# Designing a minibinder against ribosome-binding factor A

Ribosome-binding factor A is a bacterial protein that helps the small ribosomal subunit mature. The site in question spanned its strands, adjoining loops and flanking helices.

Target sequence: MASIKGKNPSQRQLRVGEELRHILVEVFSHQHSGDDLLDKIPITITEVRISPDFQNATVFVLPLGGQHLAEILSALKEKAWYFRKEVAKHLKIRVTPRLVFQADLSFDEAQRIERLLSSAKVKRDIAKEE

Starting design, a helical minibinder of 94 residues: QIEEALRSARRVLRRRARLAPEDLRALGVDPDDDDSVAEFAVRLLRGEVPVRRFQRELIEVFGSPAARELFFALHQLGWLIQQRRRRREEEARQ

Every structure and every effect on binding described here was computed, and none was measured. Mutations always refer to the binder, and each design was built on the running best and compared with it.

## L45E and F72I

Binder L45, in helix 3, lay against target P42 and hydrogen-bonded through its backbone to target T44. Binder F72, in helix 5, covered target L62, G65 and G66. With L45E and F72I, the modelled interface deteriorated sharply, and the start remained the running best. E45 only grazed target V25 and S29, while I72 moved to target L64. Trading a nonpolar contact for a charge may have hurt, but the mutations were not tested separately.

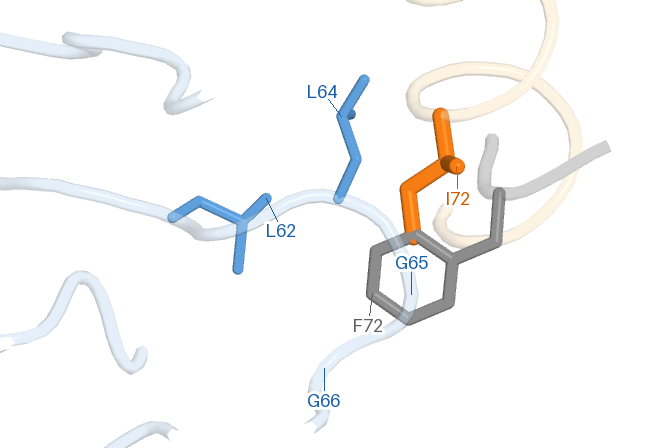
F72I near target L62, L64, G65 and G66, with the old side chain gray, the new one orange and target residues blue. The close-ups each come from a single predicted structure, whose polar contacts are dashed; the text counts only contacts that most of the models share.

## L45F, R46K, R52K and I59D

L45F and R46K altered helix 3, where binder L45 met target P42 and T44 and binder R46 brushed target V25. In helix 4, R52K replaced salt bridges to target E47 and D104, and I59D replaced contacts with target F107 and A110. The predicted loss was large, and the design was dropped. No reliable pose emerged. Aspartate suits a nonpolar patch poorly, and lysine may not reproduce arginine's bridging geometry, though neither explanation was isolated.

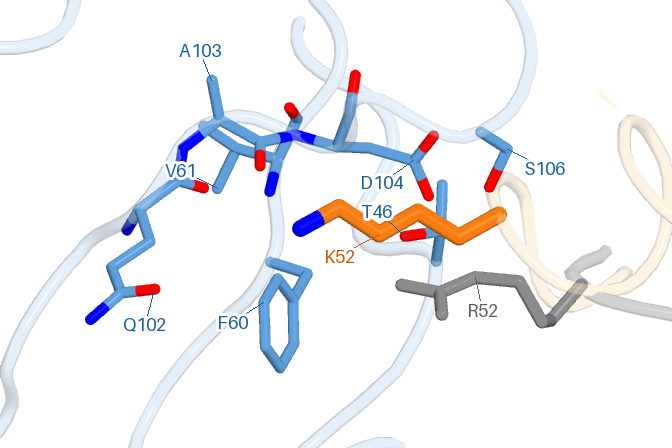
R52K, laid onto the earlier design's pose, near target T46, F60, D104 and S106.

## P65E and H75Q

In helix 5, binder P65 skimmed target E114, while binder H75 hydrogen-bonded to target T44 and rested against target L64. The design with P65E and H75Q was predicted to bind better and became the running best. Q75 kept those contacts and added hydrogen bonds to the backbone of target L62 and G65; E65 had no stable partner. Glutamine's flexible amide, both donor and acceptor, plausibly suited the exposed backbone, although removing a helical proline could also have contributed.

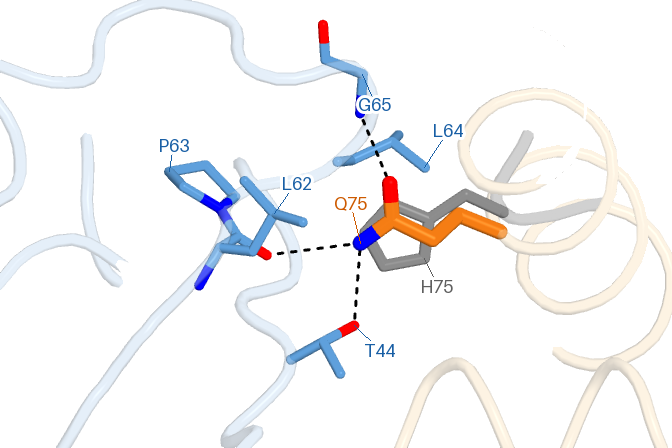
H75Q beside target T44, L62, L64 and G65.

## E48Y, V49W, E65S and R68Y

E48Y and V49W changed a binder loop, where E48 touched target V25 and the V49 backbone bonded to target R21. E65S changed a free position, and R68Y replaced an arginine lying against target F107 and salt-bridged to target D108. A large predicted loss ruled the set out. Y68 still met target F107 and bonded to the target G65 backbone, but the salt bridge went. W49 kept its bond, Y48 lost contact, and binder L45 left target P42 and T44. The bulkier loop may have unseated its neighbours.

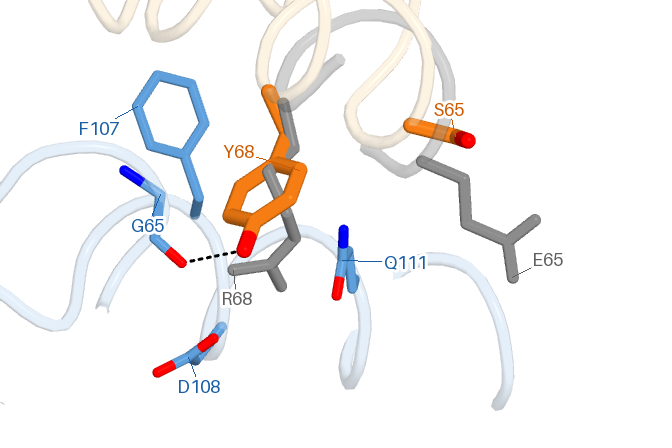
R68Y and E65S near target G65, F107, D108 and Q111.

## L45V and A67L

L45V shortened the side chain against target P42, and A67L enlarged a helix 5 residue against target F107. The modelled interface deteriorated, so neither was kept. The pose shifted: V45 held its backbone bond to target T44 but lost target P42, and binder V51 left target T44. L67 still touched target F107, now joined by binder V51 and F54. Extra bulk there may have levered the binder out of position.

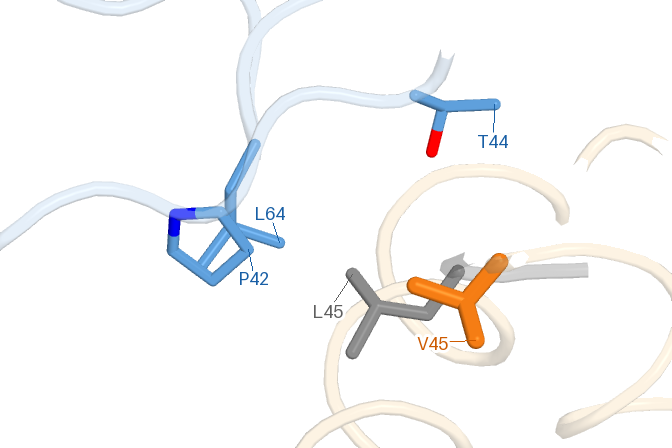
L45V beside target P42, T44 and L64.

## L44H, V49E and R68F

Binder L44 grazed target T44, the binder V49 backbone bonded to target R21, and binder R68 engaged target F107 and D108. Combining L44H, V49E and R68F gave a design predicted to bind far worse, and it was discarded. F68 lay against target G65 and F107 without a salt bridge, E49 kept its bond, and H44 made no lasting contact. The pose moved and binder L45 lost its hold, with no single mutation clearly responsible.

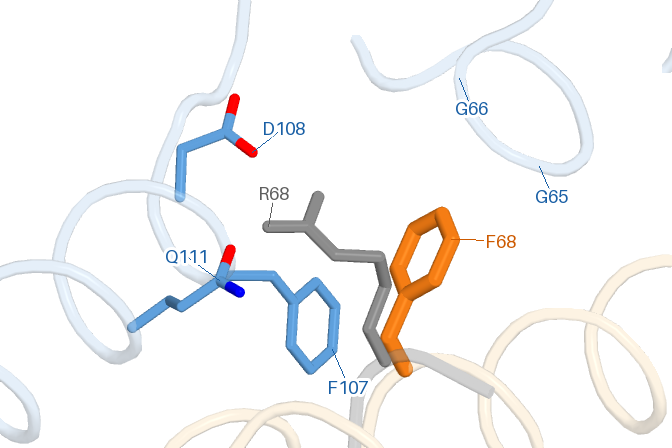
R68F near target G65, F107, D108 and Q111.

## R16A, V29L, S64A and F72A

R16A and V29L lay away from the interface. S64A replaced a helix 5 serine that touched target A110 and Q111 and hydrogen-bonded to target E114, and F72A removed the ring over target L62, G65 and G66. The result was a predicted gain, and all four entered the running best. A64 lost the side-chain hydrogen bond but kept the packing and a backbone bond to target E114. A72 only brushed target L64.

Binder Q76 now reached target L64, W79 reached target K40, and the G47 backbone bonded to target H22, while binder L45 left target P42 and T44. Smaller side chains may have let helix 5 settle differently.

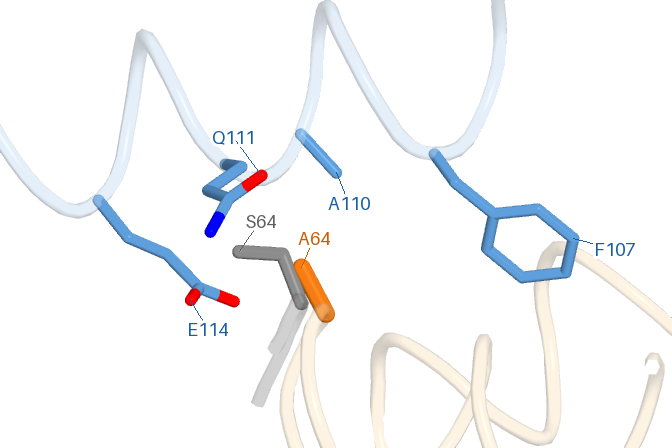
S64A beside target F107, A110, Q111 and E114.

## P50Y and E65W

Binder P50, in the loop before helix 4, skimmed target R21, and binder E65 had no steady partner. P50Y and E65W left predicted binding essentially unchanged and were not adopted. Y50 reached target E18, and W65 lay along target Q111 and E114, while binder R52 lost a hydrogen bond to target T46. Rings against this polar rim apparently offered little net benefit.

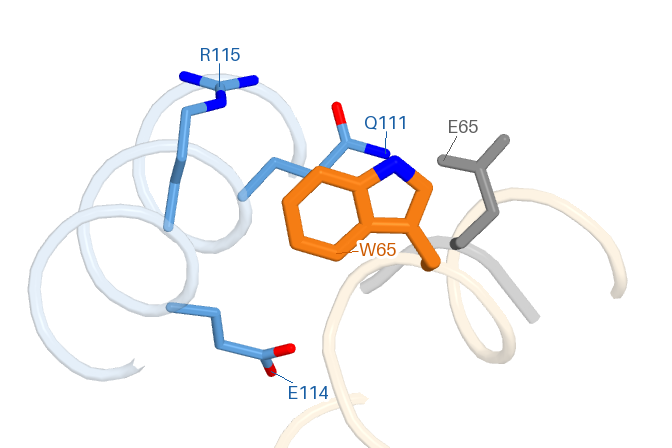
E65W beside target Q111, E114 and R115.

## R46M, G47N, F71M and Q75E

R46M and G47N changed a residue brushing target V25 and a loop glycine whose backbone bonded to target R21 and H22. F71M replaced a ring against target L62 and F107, and Q75E an amide engaging target T44, L62 and L64. The modelled interface deteriorated greatly, and the running best stood. N47 bonded to target R21 but lost target H22, and M71 lost target L62. E75 retained only target T44. Glutamate cannot donate a hydrogen bond to a backbone carbonyl, which may explain part of the loss.

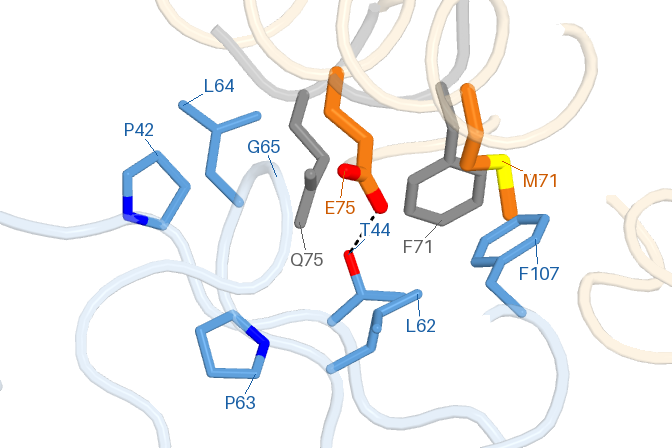
Q75E and F71M near target T44, L62, L64 and F107.

## E65A, Q76R, Q82E and E89R

Of the helix 5 residues changed by E65A, Q76R, Q82E and E89R, only Q76 had a steady contact, with target L64. There was no clear predicted gain or loss, and nothing was carried forward. R76 kept that contact, probably through its aliphatic stem, and the others remained unengaged.

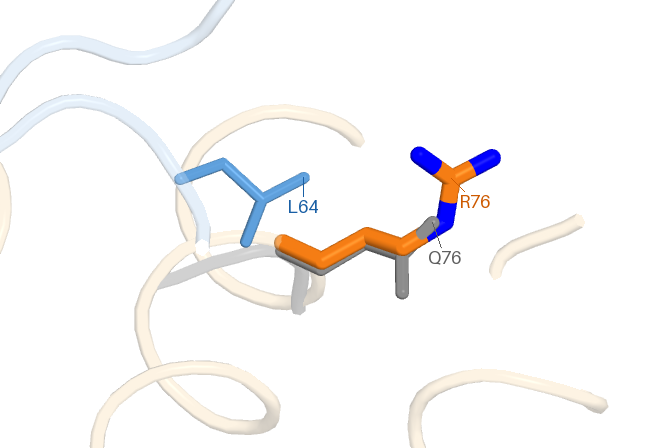
Q76R beside target L64.

## E39D, L45N and A67G

In helix 3, binder E39 had no target partner and binder L45 by now only grazed target V25; binder A67 lay against target F107. With E39D, L45N and A67G, the modelled interface improved, making this the running best. D39 stayed free, N45 still grazed target V25, and G67 only brushed target F107. The contacts do not explain the gain. Extra room for target F107 would fit the earlier loss with A67L, but remains an inference.

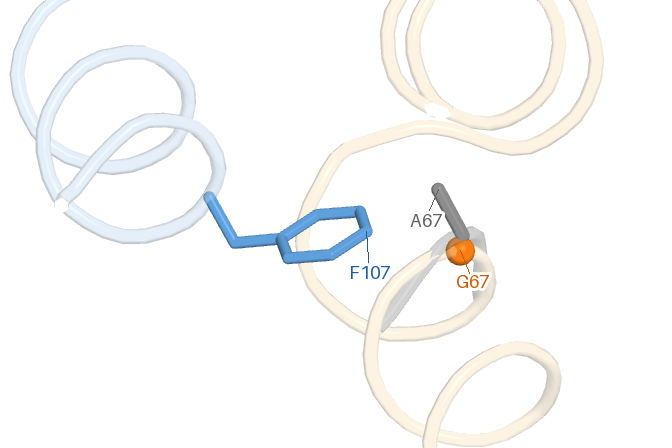
A67G beside target F107.

## R18E and R88E

R18E, in helix 1, and R88E, in helix 5, reversed charges with no steady target contact. Predicted binding held level, and the running best was retained. Neither glutamate found a partner, suggesting that these charges mattered little to the interface.

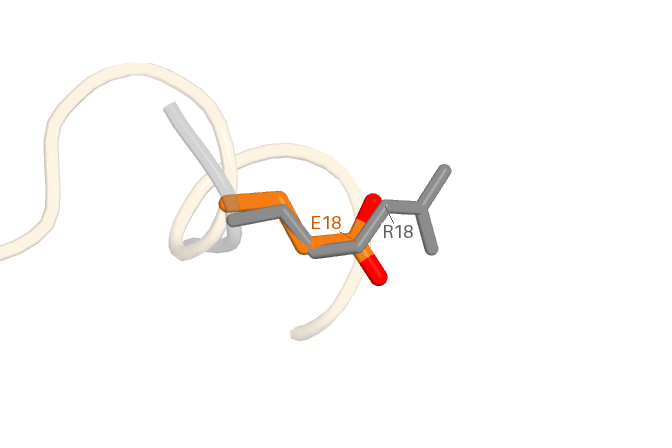
R18E, with no target residue close enough to be drawn.

## R68Y, A72V and Q83R

Binder R68 engaged target F107 and D108, while binder A72 and Q83 skimmed target L64 and D39, respectively. The design carrying R68Y, A72V and Q83R was predicted to bind about as well and was not taken up. Y68 kept target F107 and exchanged the salt bridge for a bond to the target G66 backbone. V72 settled against target L64, and R83 lost contact. The salt bridge therefore seemed dispensable here, so its absence alone may not explain the earlier losses.

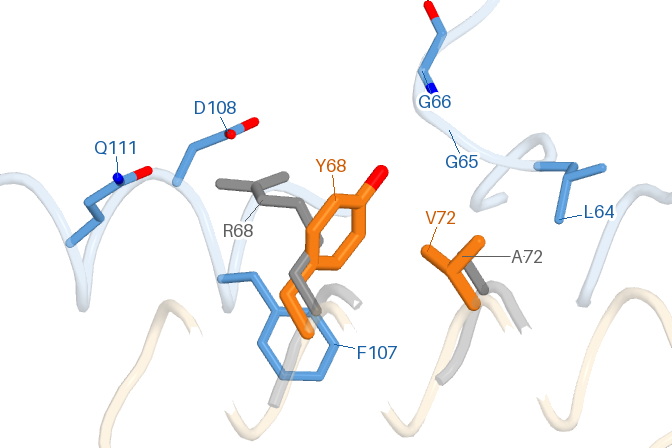
R68Y and A72V near target L64, G66, F107 and D108.

## R52D, A64K and Q76E

Binder R52 bridged target E47 and D104 and bonded to target S106. Binder A64 sat against target A110, Q111 and E114, and binder Q76 against target L64. R52D, A64K and Q76E brought a large predicted loss and were rejected. D52 lost its bridges and faced the like charge of target E47, making repulsion a likely contributor. K64 touched target F107, Q111 and E114 but lost the backbone bond, and both it and binder I59 left target A110. E76 kept its contact.

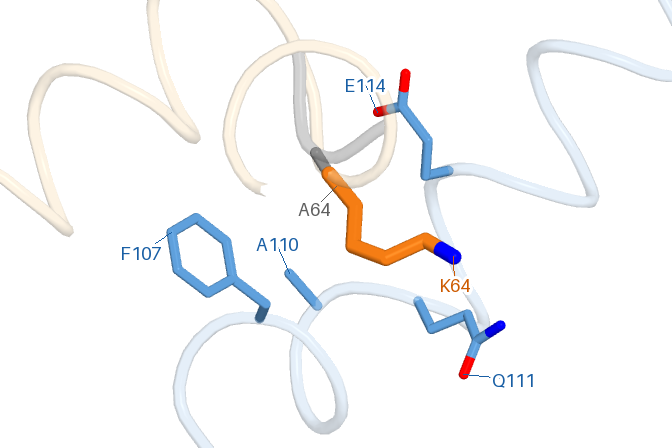
A64K beside target F107, A110, Q111 and E114.

## F71M and R86N

Binder F71 lay against target L62 and F107, and binder R86, late in helix 5, bonded to the target S29 backbone. F71M and R86N made little difference to the modelled interface and were left out. Both new residues preserved those contacts. Methionine could apparently fill this nonpolar space, which points toward its companion mutations as the source of the earlier loss.

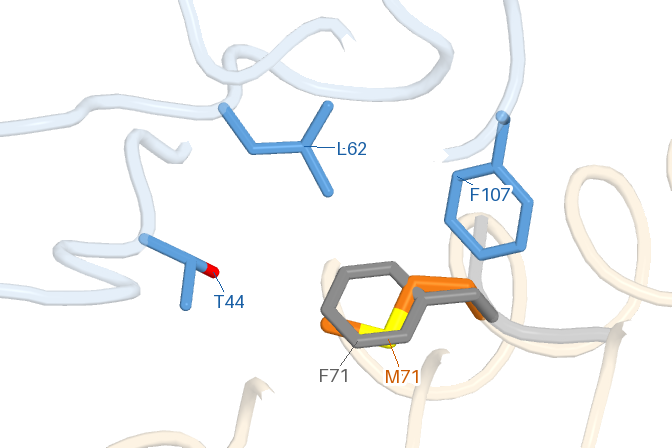
F71M beside target T44, L62 and F107.

## V51E and R68W

V51E changed the helix 4 valine resting on target T44 and T46, and R68W the arginine at target F107 and D108. This design was predicted to bind much worse and was set aside. It had no dependable pose. A carboxylate pressed against the strand near target E47 could be costly, as could tryptophan's bulk.

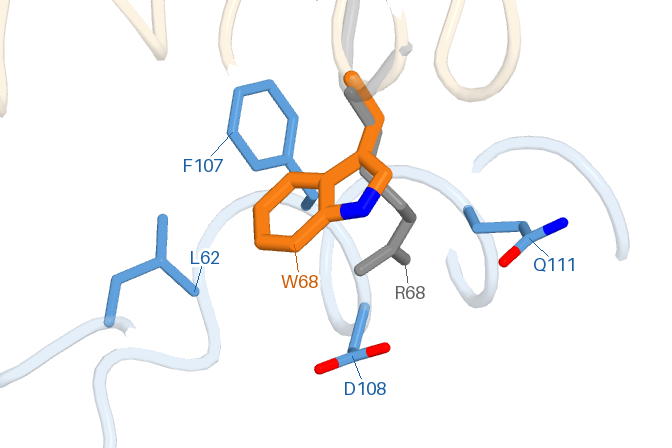
R68W, laid onto the earlier design's pose, near target L62, F107, D108 and Q111.

## R52H, R68Y and F71N

R52H replaced the bridges to target E47 and D104, R68Y the residue at target F107 and D108, and F71N the ring against target L62 and F107. The modelled interface deteriorated severely, leaving the running best in place. No pose could be trusted. Since R68Y had been tolerated once, the likelier causes were the short, mostly neutral histidine and the polar asparagine in a nonpolar space.

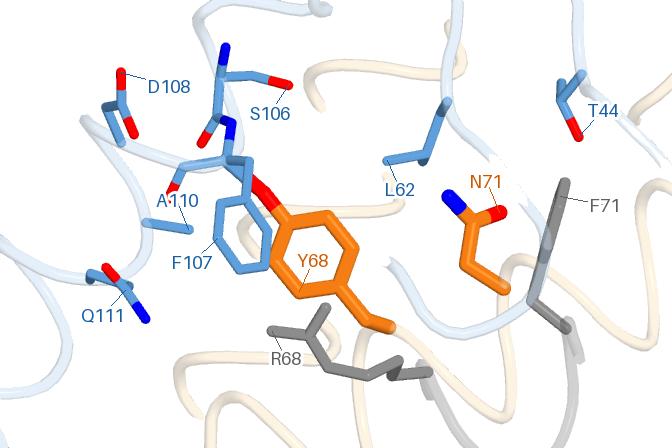
R68Y and F71N near target T44, L62, F107 and D108.

## What the predictions favor

The overall best design carried R16A, V29L, E39D, L45N, S64A, P65E, A67G, F72A and H75Q. It was predicted to bind far better than the start, with a confidently modelled interface.

Final sequence: QIEEALRSARRVLRRAARLAPEDLRALGLDPDDDDSVADFAVRLNRGEVPVRRFQRELIEVFGAEAGRELFAALQQLGWLIQQRRRRREEEARQ

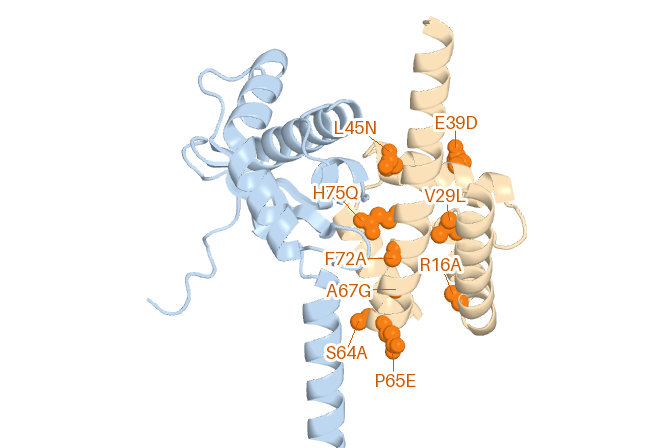
The whole final complex, with the target pale blue, the binder pale orange and side chains that differ from the start as orange spheres.

The predictions favor a binder that surrounds target F107, here using Q55, I59, R68 and F71. Binder positions 59 and 71 appear to need nonpolar side chains, with phenylalanine or methionine serving at 71, and valine at 51 suits target T44 and T46. The favored polar anchors are arginine at binder 52, between target E47 and D104, and glutamine at binder 75, bonding to target T44 and the L62 backbone. Binder G47 holds target R21 and H22 through its backbone, and binder W79 covers target K40 and P42.

Small residues are favored at binder 64, 67 and 72, while extra bulk at the polar rim and distant charge swaps brought no predicted gain. Because mutations came in groups, each preference is an inference. The predictions argue against acids at binder 51, 52, 59 or 75, a small polar residue at 71, and any of the tested replacements for binder R52.